Interviewer: An arginine sits among the hydrophobic residues of a helix at this site. What protein is it in, and what faces it?

Designer: A KEOPS complex Pcc1-like subunit from Methanomicrobiales, faced by an antibody Fv. The structures are computed, and every gain, loss or tie is an estimate rather than a measurement.

Interviewer: The target sequence is: MSLISGKITTYHRNAECVAKAIASDNLKSMQTNSKGNTVITEIKGNKLRSIIASVDDYLMNLSISEDVCSYISEK

The starting antibody is: VH: EVQLVESGGGLVQPGGSLRLSCAASGFTFSKYFMHWVRQATGKGLEWVSGIAVGAFSLYPDSVKGRFTISRENAKNSLYLQMNSLRAGDTAVYYCARDLANYGYYYFVMDVWGQGTTVTVSS VL: DIQMTQSPSTLSASVGDRVTITCRASQSVDDFVAWYQQKPGKAPKLLIYKASTLQSGVPSRFSGSGSGTEFTLTISSLQPDDFATYYCKQLHFGNTFGQGTKVEIK

Predicted structure:
């Protein structure tokens, strides 16, 4: 069964904080890393709808992680 | 009227690179998944890549690591960067819009461009 | 990889004929199948999605049926505008097109 590869790249002032926060919530099909001001998440799967659902969940968690990391930075 | 216009095709040597563009008009480009689909002469259709409204992109194994899809929503433009080209990449490349911008039917392409031809030859 | 196999590869027919094209998936794809029409030198056109739902603007002589592994596109009374190549596509496990069925004038 062929896998489909997905890649999500986002930019954050505190990318290391965001990547650490979201990595604890990620599904096993996802791997999240930071580099400079970017957060890069790779996802693999064989069902398109499952990949889309995982990405939707990831993006919601990313928004939460960004809020938390922004609050910490202001201190 | 909804339109997609591809450009940037041409003749390139094996191992070379080429960047395709697709100009979109007549719809809210930023709200739709977009795709590239190719067709070799006398052959069937092959999905090459897709990109969501954000920075989420999808690739089959056949082009992973060589091709990069991207978009500029402010310019209503879709792109395909093709690196390490080989003879098997020779095809007409179509830009296509996903049918559902918020629905169940992702990867159903309802609007297609006219295509741009890529030839990989010595 | 999931395979989508169309039958026949080429079909000769006359205006007014009932035309049936079959598509078989190597695994169940539920109802995640679309059908496209392509004329020479032109881009594909969406006809059917979700196995049986007719796209807006497509004539009612086109119909789709099937689920799981077997899918059928039917043209009830072939018209001159219908001579083209037809592709099925599954969208459950990636994006896989069938090899195409060319409908030619007899």

How is the site arranged?

Designer: Numbering runs sequentially along each chain. The arginine is target R49, sharing its helix with L48, I52 and V55. Heavy-chain CDR-H2 pairs with the neighboring strand at target S5 and K7, while light-chain CDR-L3 meets the loop at target N46 and K47. Each design is compared with the best so far, the reference.

Interviewer: Heavy-chain F56 rests against target G6, I8, I51 and V55. Is the F56V design predicted to bind less well than the reference?

Designer: Yes, much weaker binding is predicted, and no reliable pose emerges. In this background, valine may leave too much space between strand and helix.

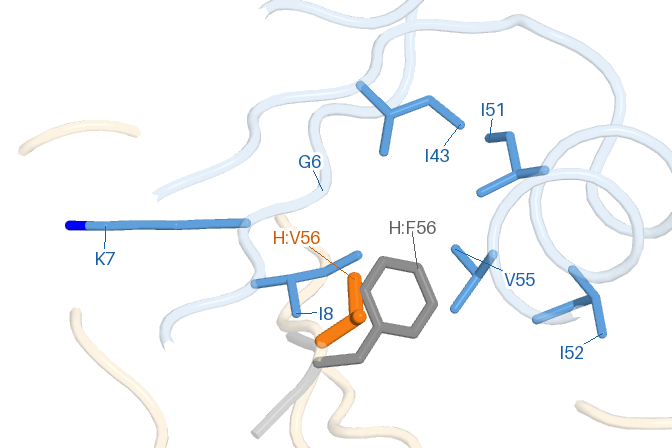
Heavy-chain F56V overlaid on the earlier pose near target G6, I8 and V55, with the old side chain gray, the new orange and target residues blue. Throughout, dashed lines are the polar contacts of just the one model drawn; some don't hold up in repeat predictions, and the text doesn't count them.

Interviewer: Light-chain F32 lies against target R49. Say what heavy-chain F56W + light-chain F32D does to the interaction.

Designer: Nothing notable is predicted. Tryptophan meets target I8, I52 and V55, and aspartate forms a salt bridge with R49. The new contacts may simply offset the old.

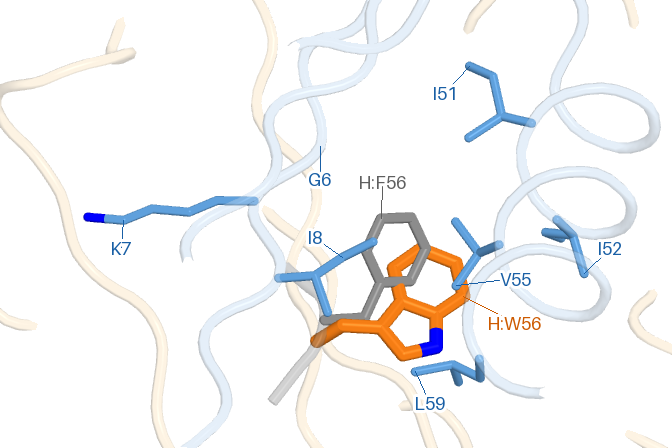
Heavy-chain F56W near target I8, I52 and V55.

Interviewer: Heavy-chain A55 grazes target K7, I8 and T9. How would you describe the impact of A55V?

Designer: Negligible, most likely. Valine reaches target T9, apparently to little benefit.

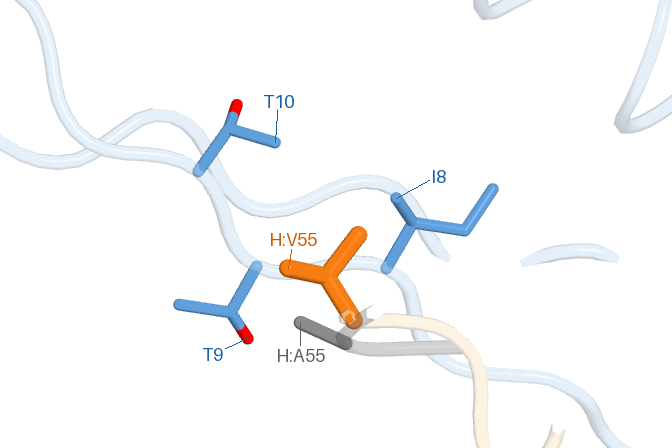
Heavy-chain A55V beside target I8, T9 and T10.

Interviewer: Heavy-chain S57 pairs backbones with target K7, and light-chain N95 has no steady contact. Suppose heavy-chain S57E + light-chain N95I were introduced?

Designer: Predicted binding improves greatly, making this the reference. Glutamate keeps the backbone bond and lies along target K7, isoleucine brushes L48, and heavy-chain W47 reaches target I4. Charge complementarity and added hydrophobic surface could both contribute.

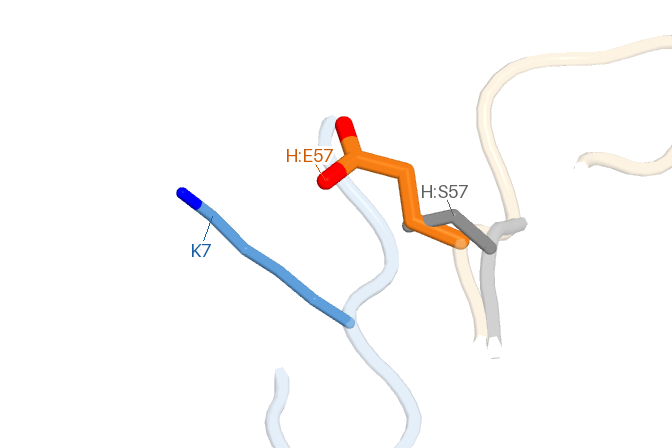
Heavy-chain S57E beside target K7.

Interviewer: Light-chain H92 touches target K47 and bonds to L48's backbone. With heavy-chain A55 still at the strand's edge, is predicted binding preserved, improved or reduced following heavy-chain A55V + light-chain H92D?

Designer: Reduced, in the prediction. Aspartate forms salt bridges with target K47 and R49, but heavy-chain Y106 loses its backbone hydrogen bond to R49. A55V was neutral earlier, so I suspect the aspartate, whose charge may be costly to bury.

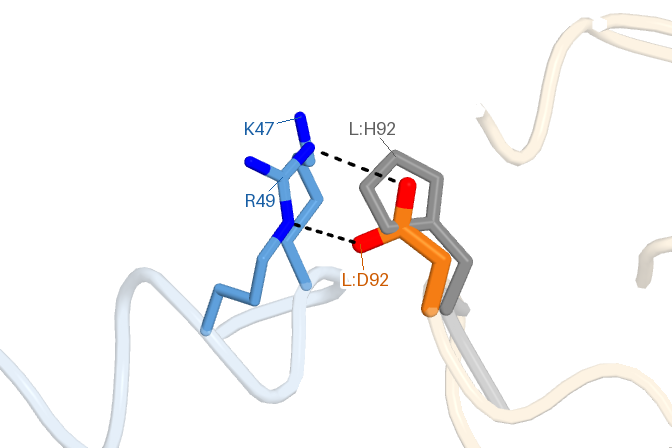
Light-chain H92D near target K47 and R49.

Interviewer: Heavy-chain Y59 pairs backbones with target S5, while light-chain F32 and H92 touch target R49 and K47 respectively. Is heavy-chain Y59I + light-chain F32K + H92V expected to bind less well than the reference?

Designer: Yes, weaker binding is predicted. The backbone bonds at the edited positions survive, but lysine puts positive charge beside target R49, and heavy-chain Y106 again loses its bond there. Repulsion is plausible, though not isolated.

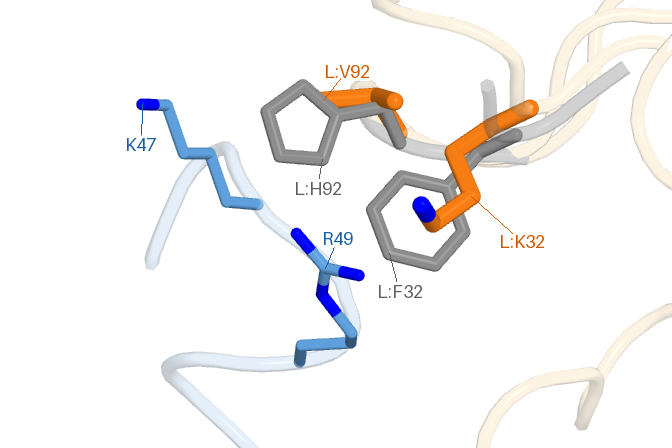
Light-chain H92V + F32K near target K47 and R49.

Interviewer: Heavy-chain F56 now touches target I52 too, and light-chain F32 still meets target R49. Say what heavy-chain F56V + light-chain F32Y does.

Designer: It tightens the modelled interaction and becomes the reference. Tyrosine keeps the ring against target R49 and adds a hydrogen bond. Valine touches target G6, I8 and V55, while heavy-chain V53 reaches target I52 and V55. Valine's earlier failure evidently depends on context, perhaps on support from other contacts.

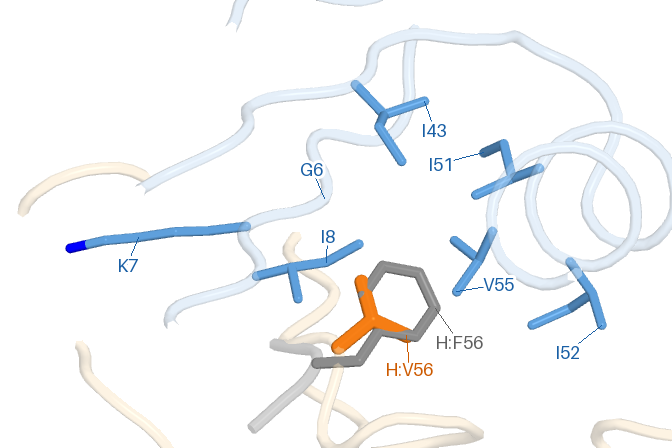
Heavy-chain F56V near target G6, I8 and V55.

Interviewer: Heavy-chain G54 skims target I8 and L59. How would you describe the impact of G54F?

Designer: Strongly negative, most likely. The ring reaches target V55 and L59, but heavy-chain V53 loses the helix and V56 loses target G6. The bulk probably displaces the loop.

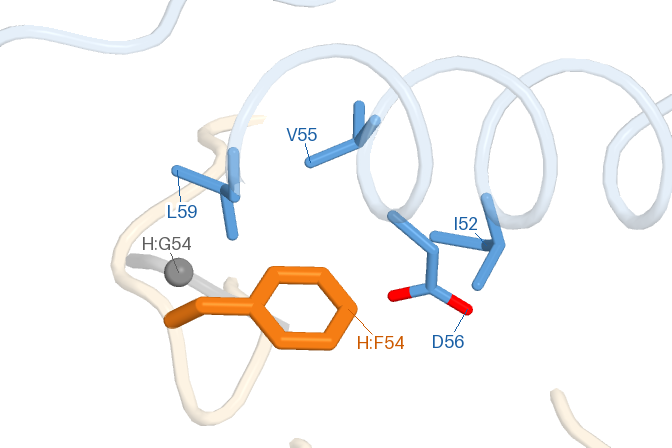
Heavy-chain G54F near target V55 and L59.

Interviewer: Heavy-chain Y59 pairs with target S5, light-chain L91 brushes target L48, and light-chain H92 touches target K47. Suppose heavy-chain Y59P + light-chain L91E + H92R were introduced?

Designer: Binding would be expected to weaken sharply, with no dependable pose. Proline lacks the backbone hydrogen used in strand pairing, glutamate approaches a hydrophobic residue, and arginine faces positive charge. Any could be responsible.

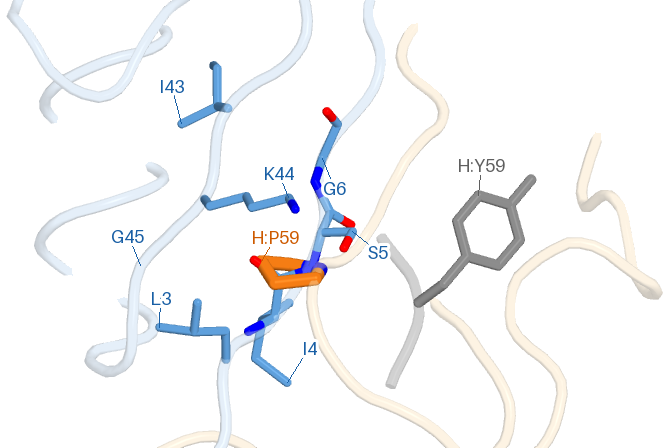
Heavy-chain Y59P overlaid on the earlier pose near target I4, S5 and G6.

Interviewer: Heavy-chain V56 touches target G6, I8 and V55, and light-chain F93 covers target M1, N46 and K47. Is modelled binding preserved, improved or reduced following heavy-chain V56A + light-chain F93S?

Designer: Greatly reduced, by prediction, and the pose is uncertain. Shrinking both side chains probably removes too much packing.

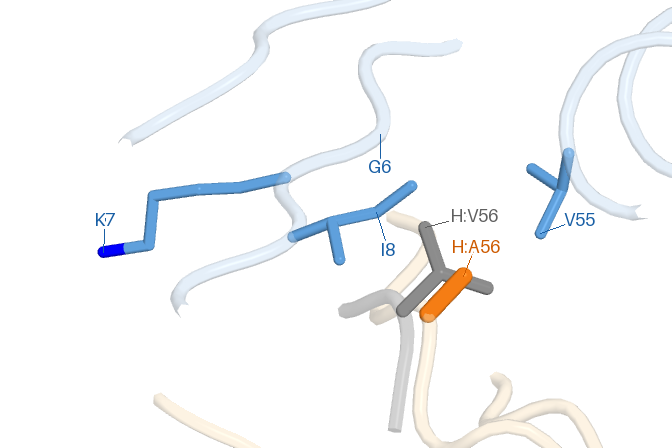
Heavy-chain V56A near target G6, I8 and V55.

Interviewer: Heavy-chain A55 now only grazes target K7. Is the A55P design predicted to bind less well than the reference?

Designer: Yes, weaker binding is expected. Proline reaches target L59, but heavy-chain V53 and V56 lose the same contacts as with G54F. Its rigid backbone may reshape the loop.

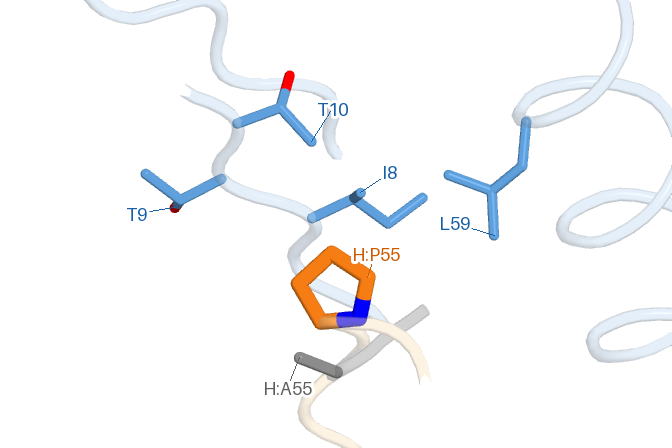
Heavy-chain A55P near target I8, T9 and L59.

Interviewer: Heavy-chain E57 pairs with target K7, and heavy-chain L58 rests on target I4. Say what E57D + L58Y does.

Designer: It greatly loosens the predicted interaction, leaving no credible pose. Aspartate suits strands poorly and tyrosine may be too large, but their effects cannot be separated.

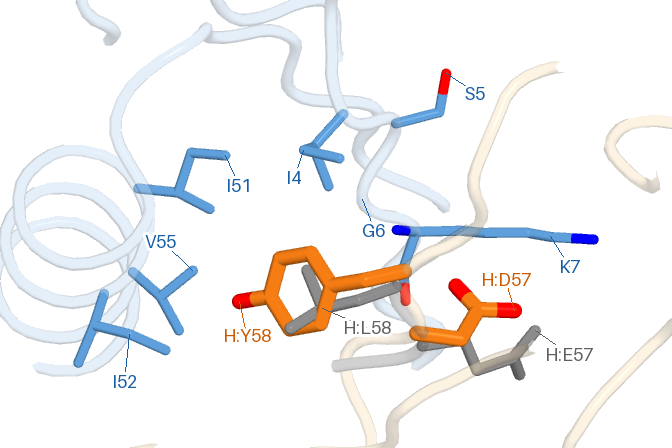
Heavy-chain L58Y + E57D overlaid on the earlier pose near target I4 and K7.

Interviewer: Heavy-chain G54 still skims target I8 and L59. How would you describe the impact of G54N?

Designer: Positive, most likely, and it becomes the reference. Asparagine hydrogen-bonds to target D56 and the I52 backbone, and touches V55. Heavy-chain V53 again loses the helix, but here a compact polar side chain seems to compensate as phenylalanine could not.

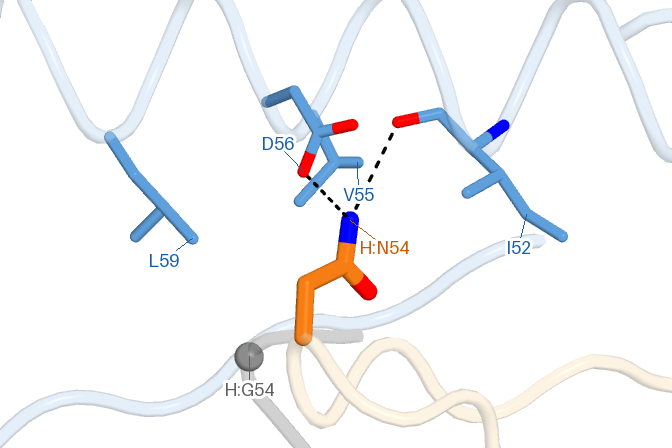
Heavy-chain G54N near target I52, V55 and D56.

Interviewer: Heavy-chain Y106 now lacks steady contact, heavy-chain F107 touches target L48, R49 and I52, and light-chain F93 meets target N46 and K47. Suppose heavy-chain Y106E + F107G + light-chain F93Y were introduced?

Designer: Binding would be expected to improve, giving a new reference. Glutamate lies against target R49 and I52, and tyrosine against K47. Glycine makes no steady contact, but heavy-chain F33 reaches target L48. Repacking and favorable charge may both help.

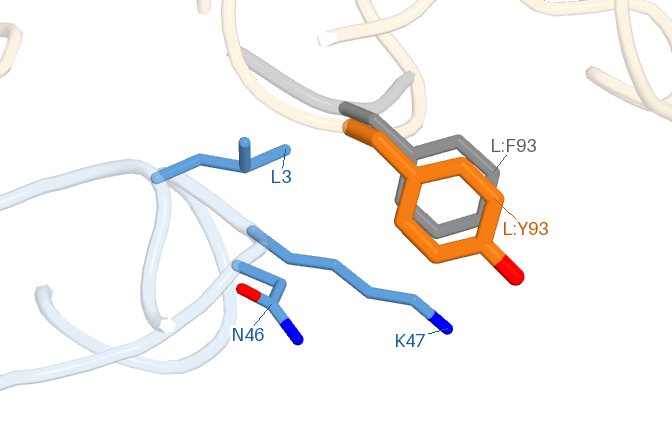
Light-chain F93Y near target N46 and K47.

Interviewer: Heavy-chain A52 touches target I52, heavy-chain E57 pairs with target K7, and heavy-chain E106 meets target R49 and I52. Is predicted binding preserved, improved or reduced following A52W + E57Y + E106Y?

Designer: Greatly reduced, as modelled. All the new rings find contacts, and backbone bonds form to target T9 and R49. Yet heavy-chain F33 and W47 lose their hold on the helix, suggesting crowding, perhaps from the new tryptophan.

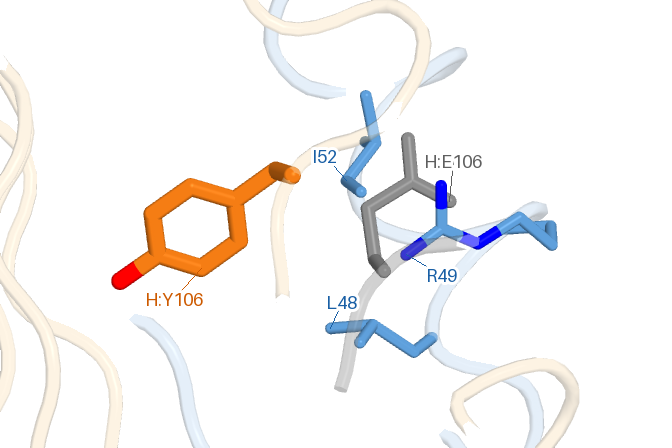
Heavy-chain E106Y near target L48, R49 and I52.

Interviewer: Light-chain Y93 touches target K47, and heavy-chain E106 remains against target R49 and I52. Is heavy-chain E106Y + light-chain Y93E expected to bind less well than the reference?

Designer: No, comparable binding is predicted. Tyrosine adds target L48 as heavy-chain F33 loses it, and glutamate touches target N46 and K47. It looks like an even trade.

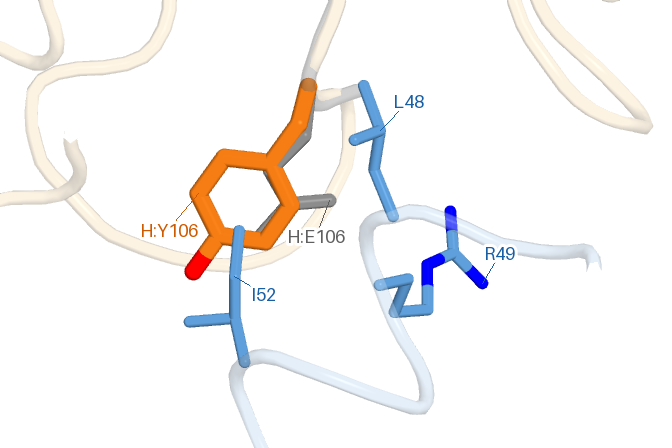
Heavy-chain E106Y beside target L48, R49 and I52.

Interviewer: Heavy-chain A100 has no steady contact, and light-chain H92 now hydrogen-bonds to target R49, beside heavy-chain E106. Say what heavy-chain A100N + E106Y + light-chain H92Y does.

Designer: The predicted interaction holds. Asparagine finds no steady partner, heavy-chain Y106 covers target L48, R49 and I52, and light-chain Y92 hydrogen-bonds to target K47. Heavy-chain position 106 apparently need not be acidic.

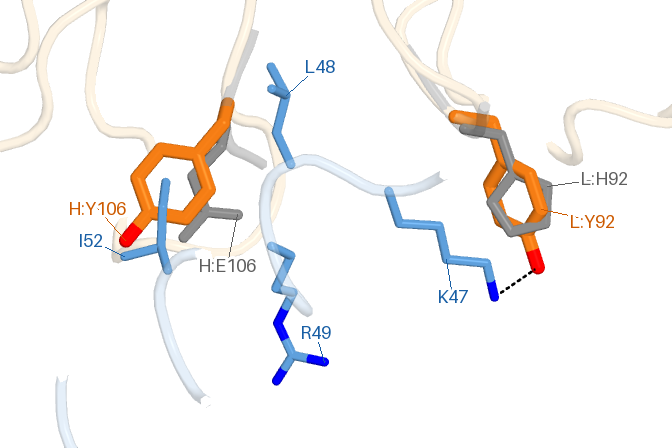
Heavy-chain E106Y + light-chain H92Y near target K47, L48, R49 and I52.

Interviewer: Which design is best overall?

Designer: The one carrying heavy-chain G54N + F56V + S57E + Y106E + F107G and light-chain F32Y + F93Y + N95I. It has a confident modelled interface and far better predicted binding than the start.

Its sequence is: VH: EVQLVESGGGLVQPGGSLRLSCAASGFTFSKYFMHWVRQATGKGLEWVSGIAVNAVELYPDSVKGRFTISRENAKNSLYLQMNSLRAGDTAVYYCARDLANYGYYEGVMDVWGQGTTVTVSS VL: DIQMTQSPSTLSASVGDRVTITCRASQSVDDYVAWYQQKPGKAPKLLIYKASTLQSGVPSRFSGSGSGTEFTLTISSLQPDDFATYYCKQLHYGITFGQGTKVEIK

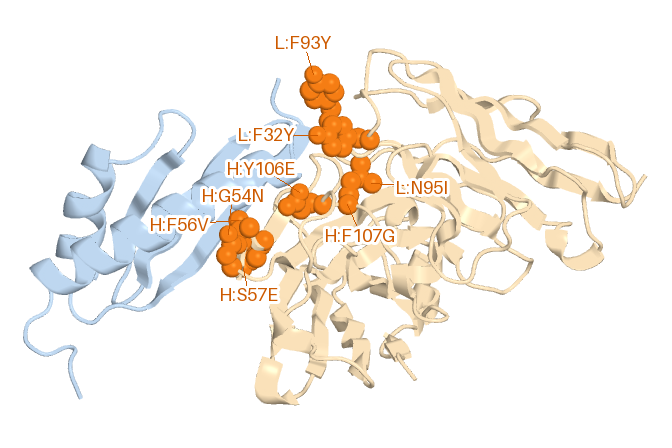
The final complex, with the target pale blue, the binder pale orange and changed side chains as orange spheres.

Interviewer: What does this target want from a binder?

Designer: The predictions favor backbone pairing with target S5 and K7 through heavy-chain Y59 and E57. They favor hydrophobic cover for target L48, I52 and V55 from heavy-chain F33, W47, V56 and L58 and light-chain I95. The clearest single gain is a small hydrogen-bonding side chain, heavy-chain N54, beside target D56.

Around target K47 and R49, they favor polar aromatics at light-chain 32, 92 and 93, with glutamate or tyrosine at heavy-chain 106. Salt bridges there are no guarantee of improvement.

They disfavor proline in CDR-H2 and a bulky ring at heavy-chain 54. With less certainty, since the edits came in groups, they also disfavor bulk at heavy-chain 52 and 58, positive charge near target K47 and R49, and shrinking heavy-chain 56 and light-chain 93 together.